The target is a putative acetyltransferase from Alphaproteobacteria.

Target sequence: MKVRDGTDADGGQVAGLVHHISGEFAGCDLFDRALRDDLRAPGSTFAALRGGFWVAEDDRAGGLAGCVALAATDRPDTFELRHLYVLPQCRGTGVAVRLLALAVRHAREAGAHRIELWADTRLRSGQRFWERHGFVRLPGTRPAGNGEEVRYALMLDRACPPGSALSPSRSWRNPSAPAAPLRCRASHGPRRRPGPLH

Starting minibinder sequence: DKELEKILKDFQEALKKKDFFDLYEALHQFKKWSERNGPDKKAEKILEDALVKEIEKGDASPKDSFSLIFALMAVNKKVGKEYLRKALS

Modelled complex:
């Protein structure tokens, strides 16, 4: 399993992966128009957003096992993590952690102070994944289709050794567990920063 | 049903062009149509047979083969999972 920069040529396979994962959750349509628009040319799209797009390859078949995207926000100190998906058969192999590490590295190198994301409350393994990897759940919810999303933040300006918040020691390994998908939410109007967790 | 005929036409055009975004769009519209109208076994078989035929031609790139397998899982999950298992083994 190898992680690399994603290109626009990866968009079709990533769309297929997300469509498949969306079918695992009754009543959850992760394959909406906004996500499809992000993934038609994902290398170019996320480069234009001053972020990045990364993929994991399955060495045996040359297909994609996962992806992640990162976008700058309208707040100069904050990046938004999007589209972290891992093929169900590849979960528990460290792929999600390796993809997340690439996005965190990019945000740190760009001088960001934090990474935020919106997590679907119906995807409980995703929420546990974020919390295990140093993300803090922030107050409030927002609607997302027929469900709700909650916000998480990872603080980058705290003196954490590189990789500490993304330790390879994962405690959650369940091959049948749902992916940790993220909703693509670039902006929903002005956001007040929640009180800092100290 | 004119809506179903359009969905099947869009699917066949996307499959011919290997335009996987349009392929998944057509399959998404078929899912929404089926939620309103109930399952249509004849249409499901048309979609399944076309995808299986394309996978079994064996001239698709590894990336295209995965895209076809994911499309097949959207139509017939059991059959598509068997093709995915073989591709990952």
């Amino acid at each position: 399993m190898k992680v690399r920069d994603g290109t626009d040529a990866d968009g079709g396979q990533v769309a297929g992966l997300v469509h498949h994962i969306s079918g695992e959750f009754a009543g959850c349509d992760l394959f909406d128009r906004a996500l499809r628009d992000d993934l038609r040319a994902p290398g170019s799209t996320f480069a234009a957003l001053r972020g990045g797009f990364w993929v994991a390859e399955d060495d045996r078949a040359g297909g994609l096992a996962g992806c992640v995207a990162l976008a700058a926000t309208d707040r100069p100190d904050t990046f938004e993590l999007r589209h972290l998906y891992v093929l169900p058969q590849c979960r528990g192999t460290g792929v999600a952690v390796r993809l997340l590490a690439l996005a965190v590295r990019h945000a740190r190198e760009a001088g960001a102070h934090r990474i935020e994301l919106w997590a679907d409350t119906r995807l409980r393994s995703g929420q546990r994944f974020w919390e295990r990897h140093g993300f803090v759940r922030l107050p409030g919810t927002r609607p997302a289709g027929n469900g709700e999303e909650v916000r998480y933040a990872l603080m980058l300006d705290r003196a954490c050794p590189p990789g500490s918040a993304l330790s390879p020691s994962r405690s959650w390994r369940n091959p049948s567990a749902p992916a940790a998908p993220l909703r693509c939410r670039a902006s929903h109007g002005p956001r007040r920063r929640p009180g800092p967790l100290h | 049903d004119k809506e179903l005929e359009k969905i099947l036409k869009d699917f066949q055009e996307a499959l011919k062009k290997k335009d996987f975004f349009d392929l998944y769009e057509a399959l998404h519209q078929f899912k929404k149509w089926s939620e309103r109208n109930g399952p249509d076994k004849k249409a499901e078989k048309i979609l399944e047979d076309a995808l299986v035929k394309e996978i079994e031609k064996g001239d698709a790139s590894p990336k295209d083969s995965f895209s076809l397998i994911f499309a097949l899982m959207a139509v017939n999950k059991k059959v598509g999972k068997e093709y995915l298992r073989k591709a990952l083994s």

All structures and binding effects described here were computed rather than measured.

## Step 1: F21D and F66Y

Binder F21, on helix 2, lay against target G11, G12, A15, L39 and R40, while binder F66, on helix 4, covered target A61 and G63. In the prediction, this variant seemed to bind far less strongly than the starting design, which remained the reference. It could not be placed reliably on the target. Burying a charge at position 21 was a plausible cause, although the added hydroxyl at 66 may also have hurt.

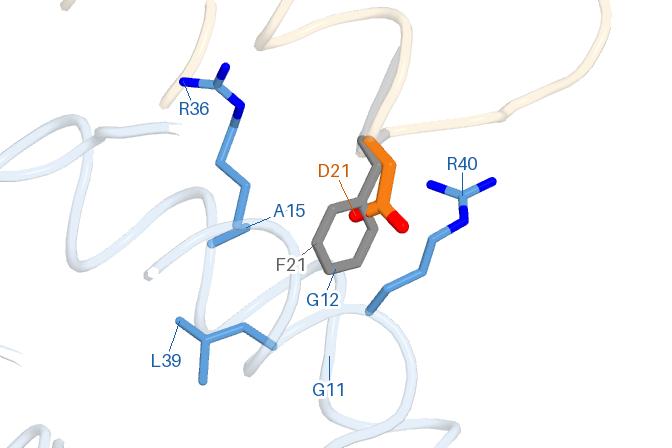
F21D laid onto the earlier design's pose near target A15, L39 and R40, with the old side chain gray, the new one orange and target residues blue. The close-ups each come from a single predicted structure, whose polar contacts are dashed; the text counts only contacts that most of the models share.

## Step 2: F21E and F66N

The same two rings, over target A15 and L39 and over target A61 and G63, became glutamate and asparagine. The predicted binding outlook was strongly negative, and the variant was dropped. Again no dependable binding mode emerged, suggesting that at least one of these sites needed a nonpolar side chain.

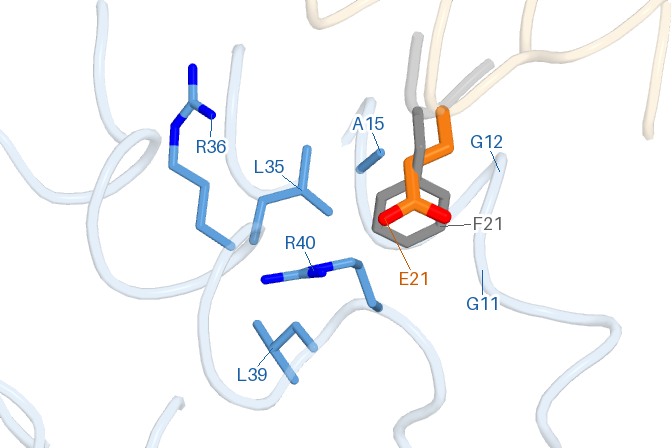
F21E with target A15, L35, L39 and R40.

## Step 3: A74T and L88N

Binder A74 (helix 4) grazed target H19, and binder L88 (helix 5) grazed target D58, R60 and Q89. The model suggested that the pair left affinity about where it was, so neither was kept. The threonine settled against target H19, the asparagine brushed target A61, and binder F20 gained contact with target G12. These shifts apparently mattered little.

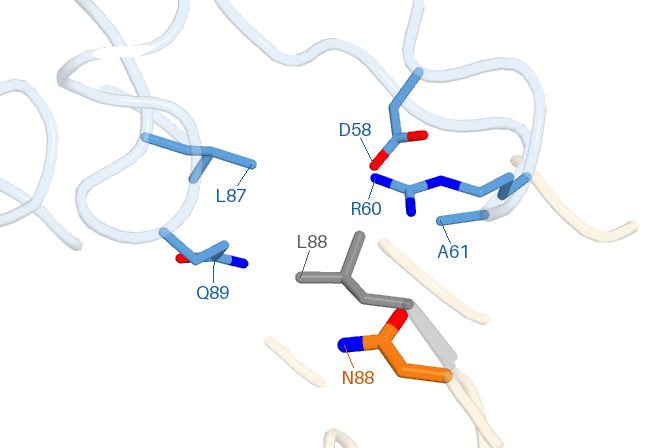
L88N with target D58, R60, A61 and Q89.

## Step 4: F21M and L84I

Methionine replaced the ring lying on target G11, G12, A15, L39 and R40, and isoleucine replaced a helix 5 leucine that just reached target Q89. The mutations were predicted to leave binding essentially unchanged, and the reference stood.

Binder M21 contacted target G11, A15, L35 and R40, while I84 had no lasting partner. Elsewhere, the binder gained packing on target G12 and H19, its M73 left target H20, and its E25 neared the like-charged target D32. A flexible hydrophobic chain seemed an adequate substitute for the ring at 21.

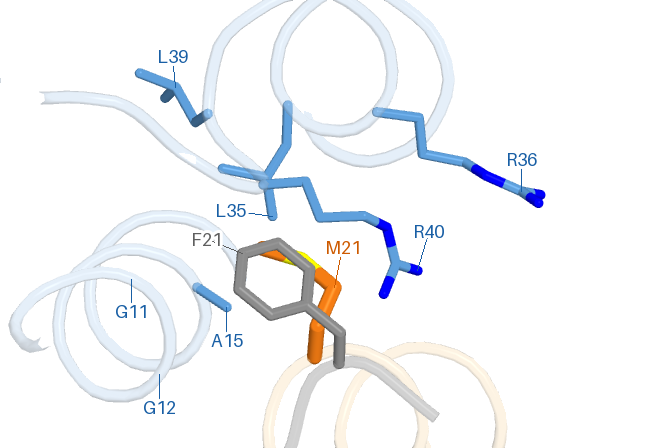
F21M with target G11, A15, L35 and R40.

## Step 5: F20M and L88I

Binder F20, on helix 2, lightly touched target G12, as binder L88 did target D58, R60 and Q89. Judged against the reference, the computed effect on binding was neutral, and neither mutation was retained. The methionine rested on target G12, the isoleucine made no stable contact, and binder F70 slipped off target G16. Small gains and losses may have cancelled.

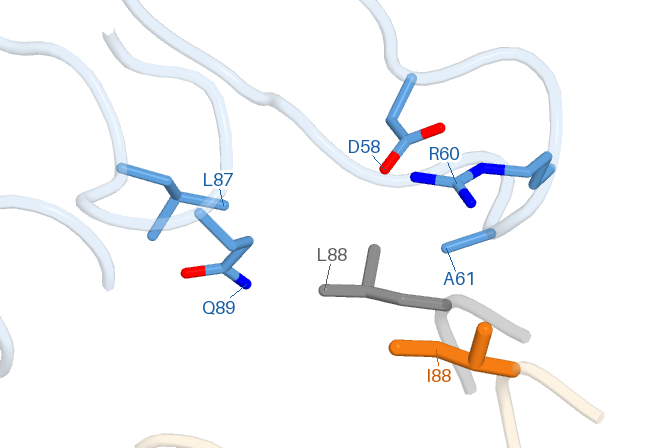
L88I with target D58, R60 and Q89.

## Step 6: F21W and Y24F

Binder F21 covered the patch around target A15, L39 and R40. One turn along helix 2, Y24 lay against target A15, G16, H19 and F31. With both mutations, binding was expected to increase greatly, and this variant became the reference.

The tryptophan contacted target A15, L35, L39 and R40, and the phenylalanine kept the tyrosine's partners. Binder H28 gained a hydrogen bond to target D32, and binder F20 settled on target G12. The salt bridge from binder E25 to target R36 disappeared, as did the contact of binder F70 with target G16. The larger ring may have buried more nonpolar surface, and removing the hydroxyl may have spared the cost of stripping water from it.

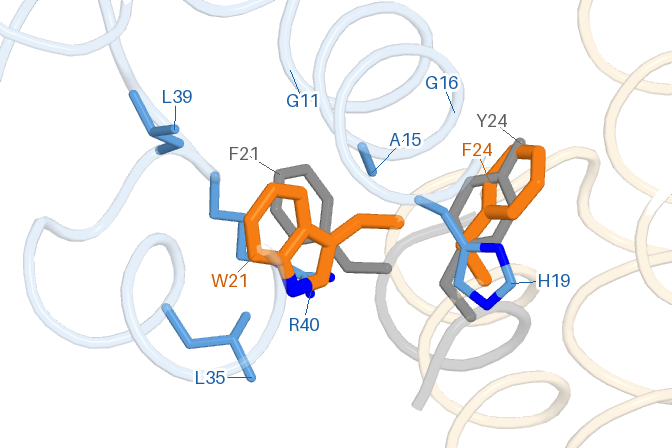
F21W and Y24F with target A15, G16, H19, L35, L39 and R40.

## Step 7: K63H and D64L

On helix 4, binder K63 leaned on target Q13 and formed a salt bridge with target E57, though it also sat near the positive target R4. Binder D64 had no regular partner. The modelled variant appeared to bind less strongly than the reference and was set aside.

The histidine kept only target Q13, and the leucine found no stable contact. Binder W21 added contacts with target F31 and the G11 backbone, while binder F70 lost target H20. Losing the salt bridge may have outweighed the relief from repulsion.

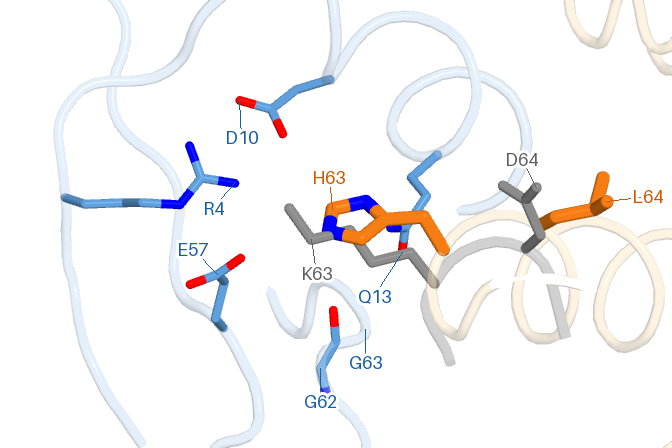
K63H and D64L with target R4, Q13 and E57.

## Step 8: W21F and H28Y

Binder W21 sat on target A15, L35, L39 and R40, while binder H28, also on helix 2, touched target F31 and hydrogen-bonded to target D32. The computed outlook for binding was neutral, so the reference held.

Binder F21 contacted target A15, F31, R36, L39 and R40, and binder Y28 lay on target F31 and hydrogen-bonded to target D29. Binder E25 regained its bridge to target R36, but binder F66 lost target G63. Either tryptophan offered little over phenylalanine or the new contacts compensated.

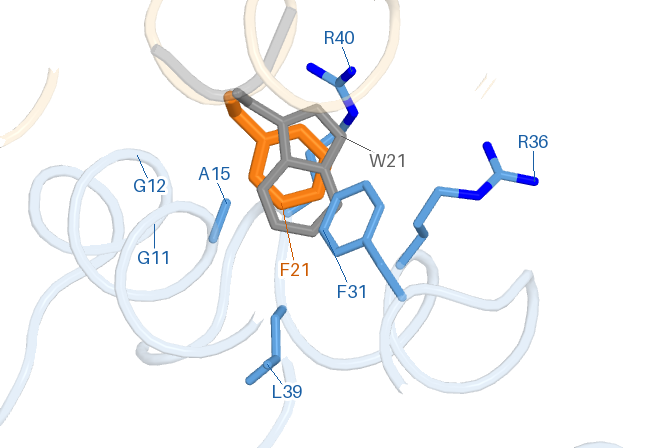
W21F with target A15, F31, R36, L39 and R40.

## Step 9: E25S and L88N

In the reference, binder E25 on helix 2 only skimmed target F31 and L35, and binder L88 rested on target A61. The model put affinity higher than before, and both mutations were carried forward.

The serine skimmed the same residues, and the asparagine had no persistent contact, so new contacts did not explain the gain. Removing an unpaired charge beside nonpolar residues may have helped, but E25S was never tested alone.

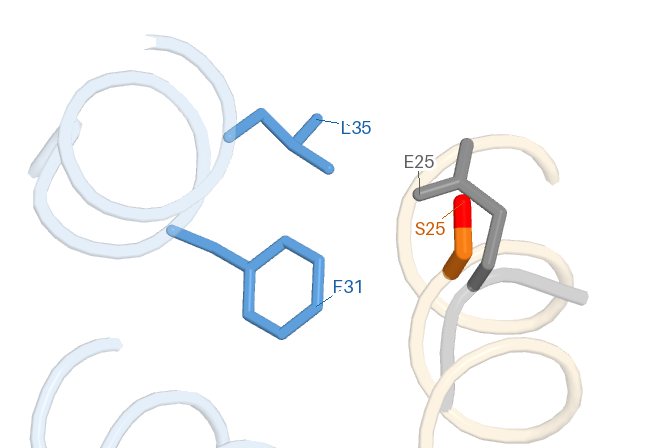
E25S with target F31 and L35.

## Step 10: D22T and P62V

Binder D22 (helix 2) formed a salt bridge with target R40, and binder P62 (helix 4) just reached target A61. The pair was predicted to weaken binding and was discarded. The threonine hardly met target R40, while the valine lay against target G62. That packing probably could not repay the lost charge pair, and replacing proline may also have loosened the backbone.

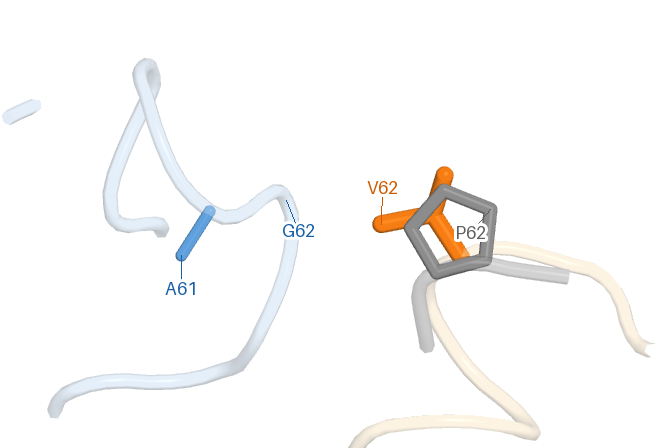
P62V with target A61 and G62.

## Step 11: S25F and K77W

Binder S25 sat at the edge of target F31 and L35, and binder K77, on helix 5, had no consistent partner. The modelled effect was a reduction in binding, leaving the reference in place. Both rings found contacts, phenylalanine with target L35 and tryptophan with target H20, so the contacts alone did not account for the loss. The added bulk may have disturbed the surrounding fit.

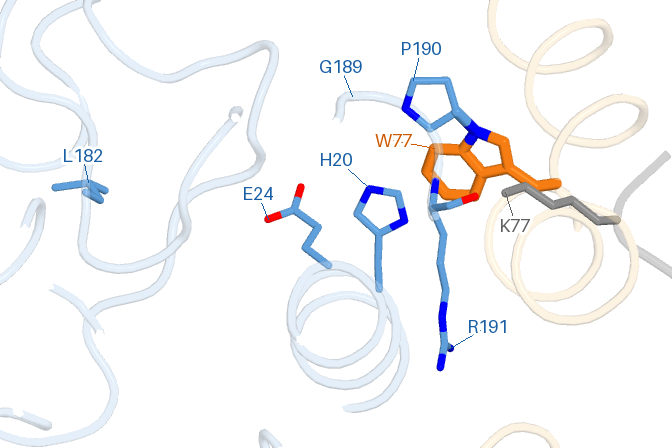
K77W with target H20, E24 and P190.

## Step 12: F20R and F24N

Binder F20 covered target G12, and binder F24 lay on target A15, G16, H19 and F31. With both rings replaced, binding was expected to fall far below that of the reference, and the variant was rejected. The model found no convincing placement for it. Glycine and alanine leave a flat helix face that probably suited rings much better than charged or polar groups.

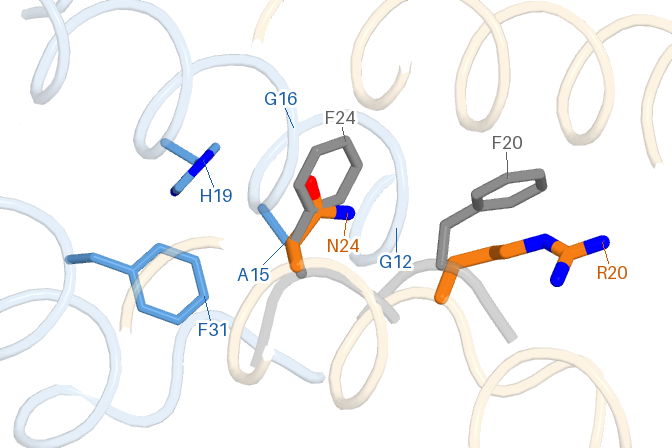
F24N and F20R with target G12, A15, G16, H19 and F31.

## Step 13: F70I and L84E

Binder F70, on helix 4, now rested on target L87, while binder L84 made no sustained contact. This variant seemed, by prediction, to bind more strongly than the reference, and it took over that role.

The isoleucine sat against target G16, and the glutamate brushed target Q89. A compact branched side chain may have fitted the target helix better, and glutamate may have suited a peripheral site, but their contributions could not be separated.

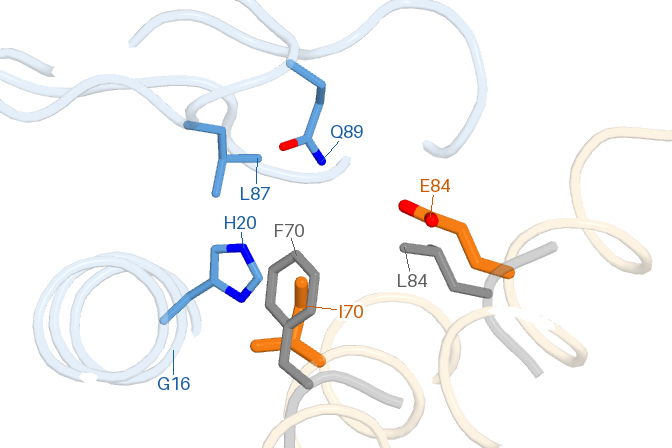
F70I and L84E with target G16, H20, L87 and Q89.

## Step 14: F24Y and F66T

Binder F24 contacted target A15, G16, H19 and F31, and binder F66 covered the target loop at A61 and G63. The outlook for predicted binding was sharply negative, and neither mutation stayed. The tyrosine kept the same neighbors, whereas the threonine traded the ring's packing for a hydrogen bond to the target A61 backbone. That bond was probably poor compensation, and the hydroxyl at 24 may have added to the cost.

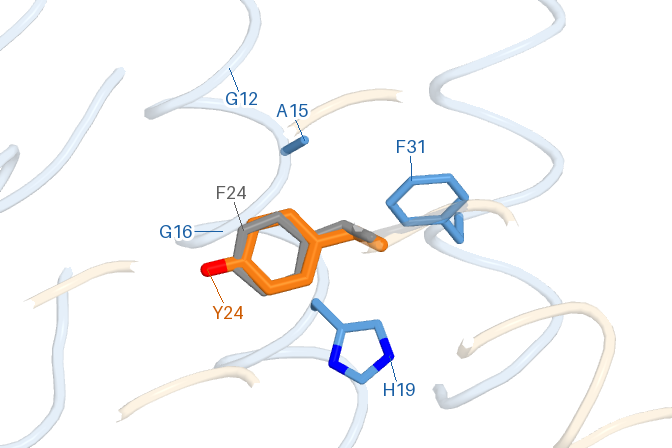
F24Y with target A15, G16, H19 and F31.

## Step 15: F24Y and K32R

The ring on target A15, G16, H19 and F31 again became tyrosine, this time with arginine replacing binder K32, the helix 2 salt-bridge partner of target D32. The model indicated lower affinity than before, so the reference was unchanged.

Both positions kept their contacts. Because the bridge survived, the hydroxyl was the likelier culprit, in line with step 6. The steeper fall in step 14 then hinted at a separate penalty for F66T.

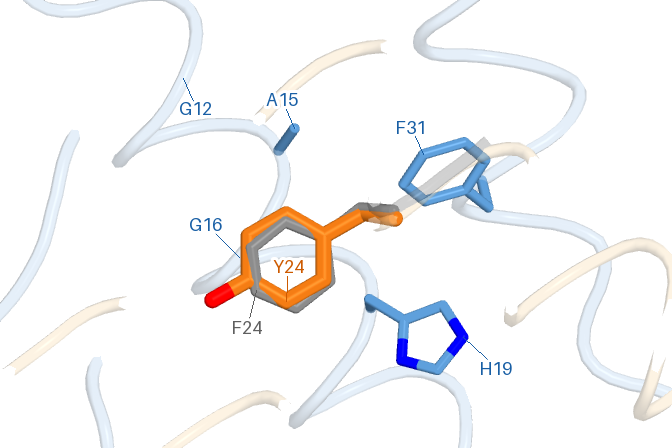
F24Y beside target G12, A15, G16, H19 and F31.

## Step 16: F24D and A74G

Aspartate replaced the same F24 ring, and glycine replaced binder A74, which grazed target H19. Together they weakened computed binding severely and were not kept.

The aspartate retained the ring's partners and hydrogen-bonded to the target G16 backbone, while the glycine just reached target H20. The binder also gained contacts with target G23, G27 and G62. Burying a carboxylate likely cost more than these returned, and glycine may have destabilized helix 4.

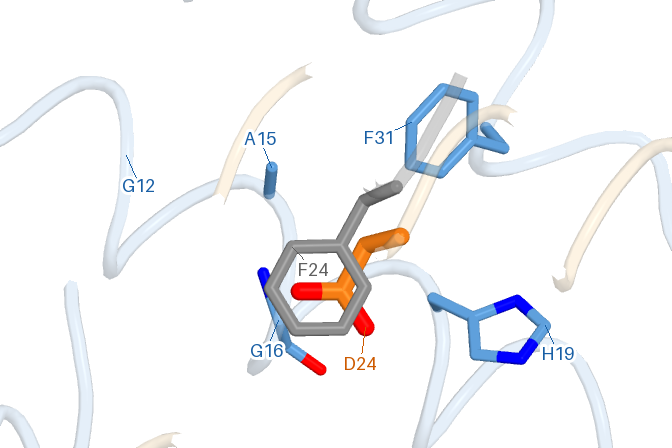
F24D with target A15, G16, H19 and F31.

## Step 17: F24I and A74L

Binder F24 and A74, both bordering target H19, became isoleucine and leucine. Against the reference, the predicted effect was a large reduction in binding, and the pair was dropped.

The isoleucine still met target A15, G16, H19 and F31. Binder L74 and H28 both engaged target H19, and binder K63 formed a salt bridge with target D10. These contacts did not explain the loss. Position 24 may have needed a flat ring as well as hydrophobicity, or the leucine may have crowded the site.

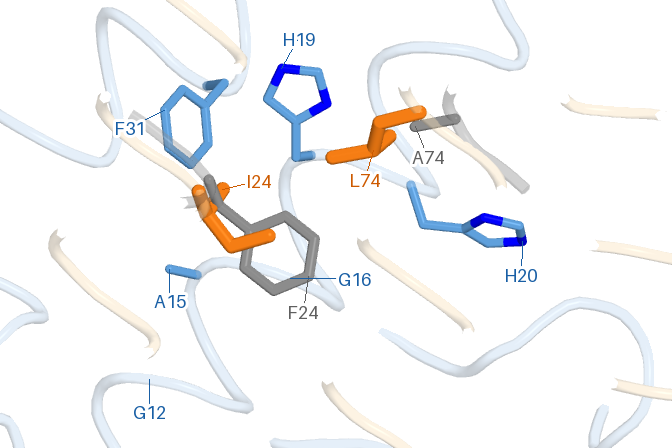
F24I and A74L with target A15, G16, H19, H20 and F31.

## The final design and what the predictions favored

The best design came from step 13. It carried F21W, Y24F, E25S, F70I, L84E and L88N, and was predicted to bind far better than the start, with a confidently modelled interface.

Final sequence: DKELEKILKDFQEALKKKDFWDLFSALHQFKKWSERNGPDKKAEKILEDALVKEIEKGDASPKDSFSLIIALMAVNKKVGKEYERKANS

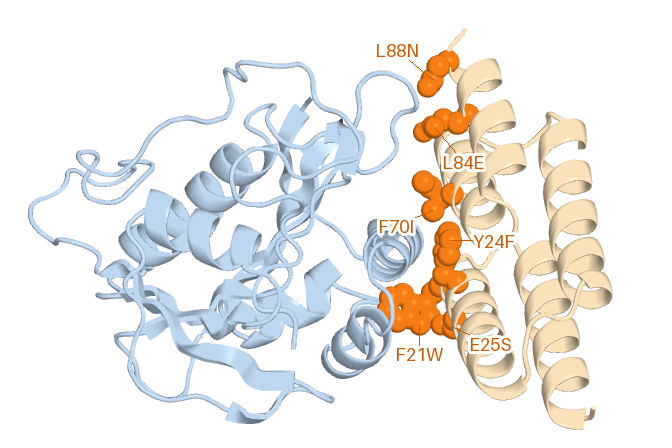
The final complex, with the target pale blue, the binder pale orange and side chains that differ from the start as orange spheres.

Mutations came in pairs, so preferences at single positions are inferences. The predictions favored a nonpolar core on binder helix 2. Position 24 did best with phenylalanine against target A15, G16, H19 and F31. Position 21 took a large hydrophobic residue near target A15, L35, L39 and R40, with tryptophan, phenylalanine and methionine all tolerated, and position 20 accepted phenylalanine or methionine over target G12. On helix 4, the favored residues were F66 over target A61 and G63, and I70 against target G16.

Around that core, the predictions favored complementary polar groups: binder D22 for target R40, binder H28 and K32 for target D32, and binder K63 beside target Q13, with a small serine at binder position 25. They argued against acids at 21 or 24, tyrosine or nonaromatic residues at 24, polar replacements at 66, giving up the charges at 22 or 63, and adding bulky rings at 25 and 77 together.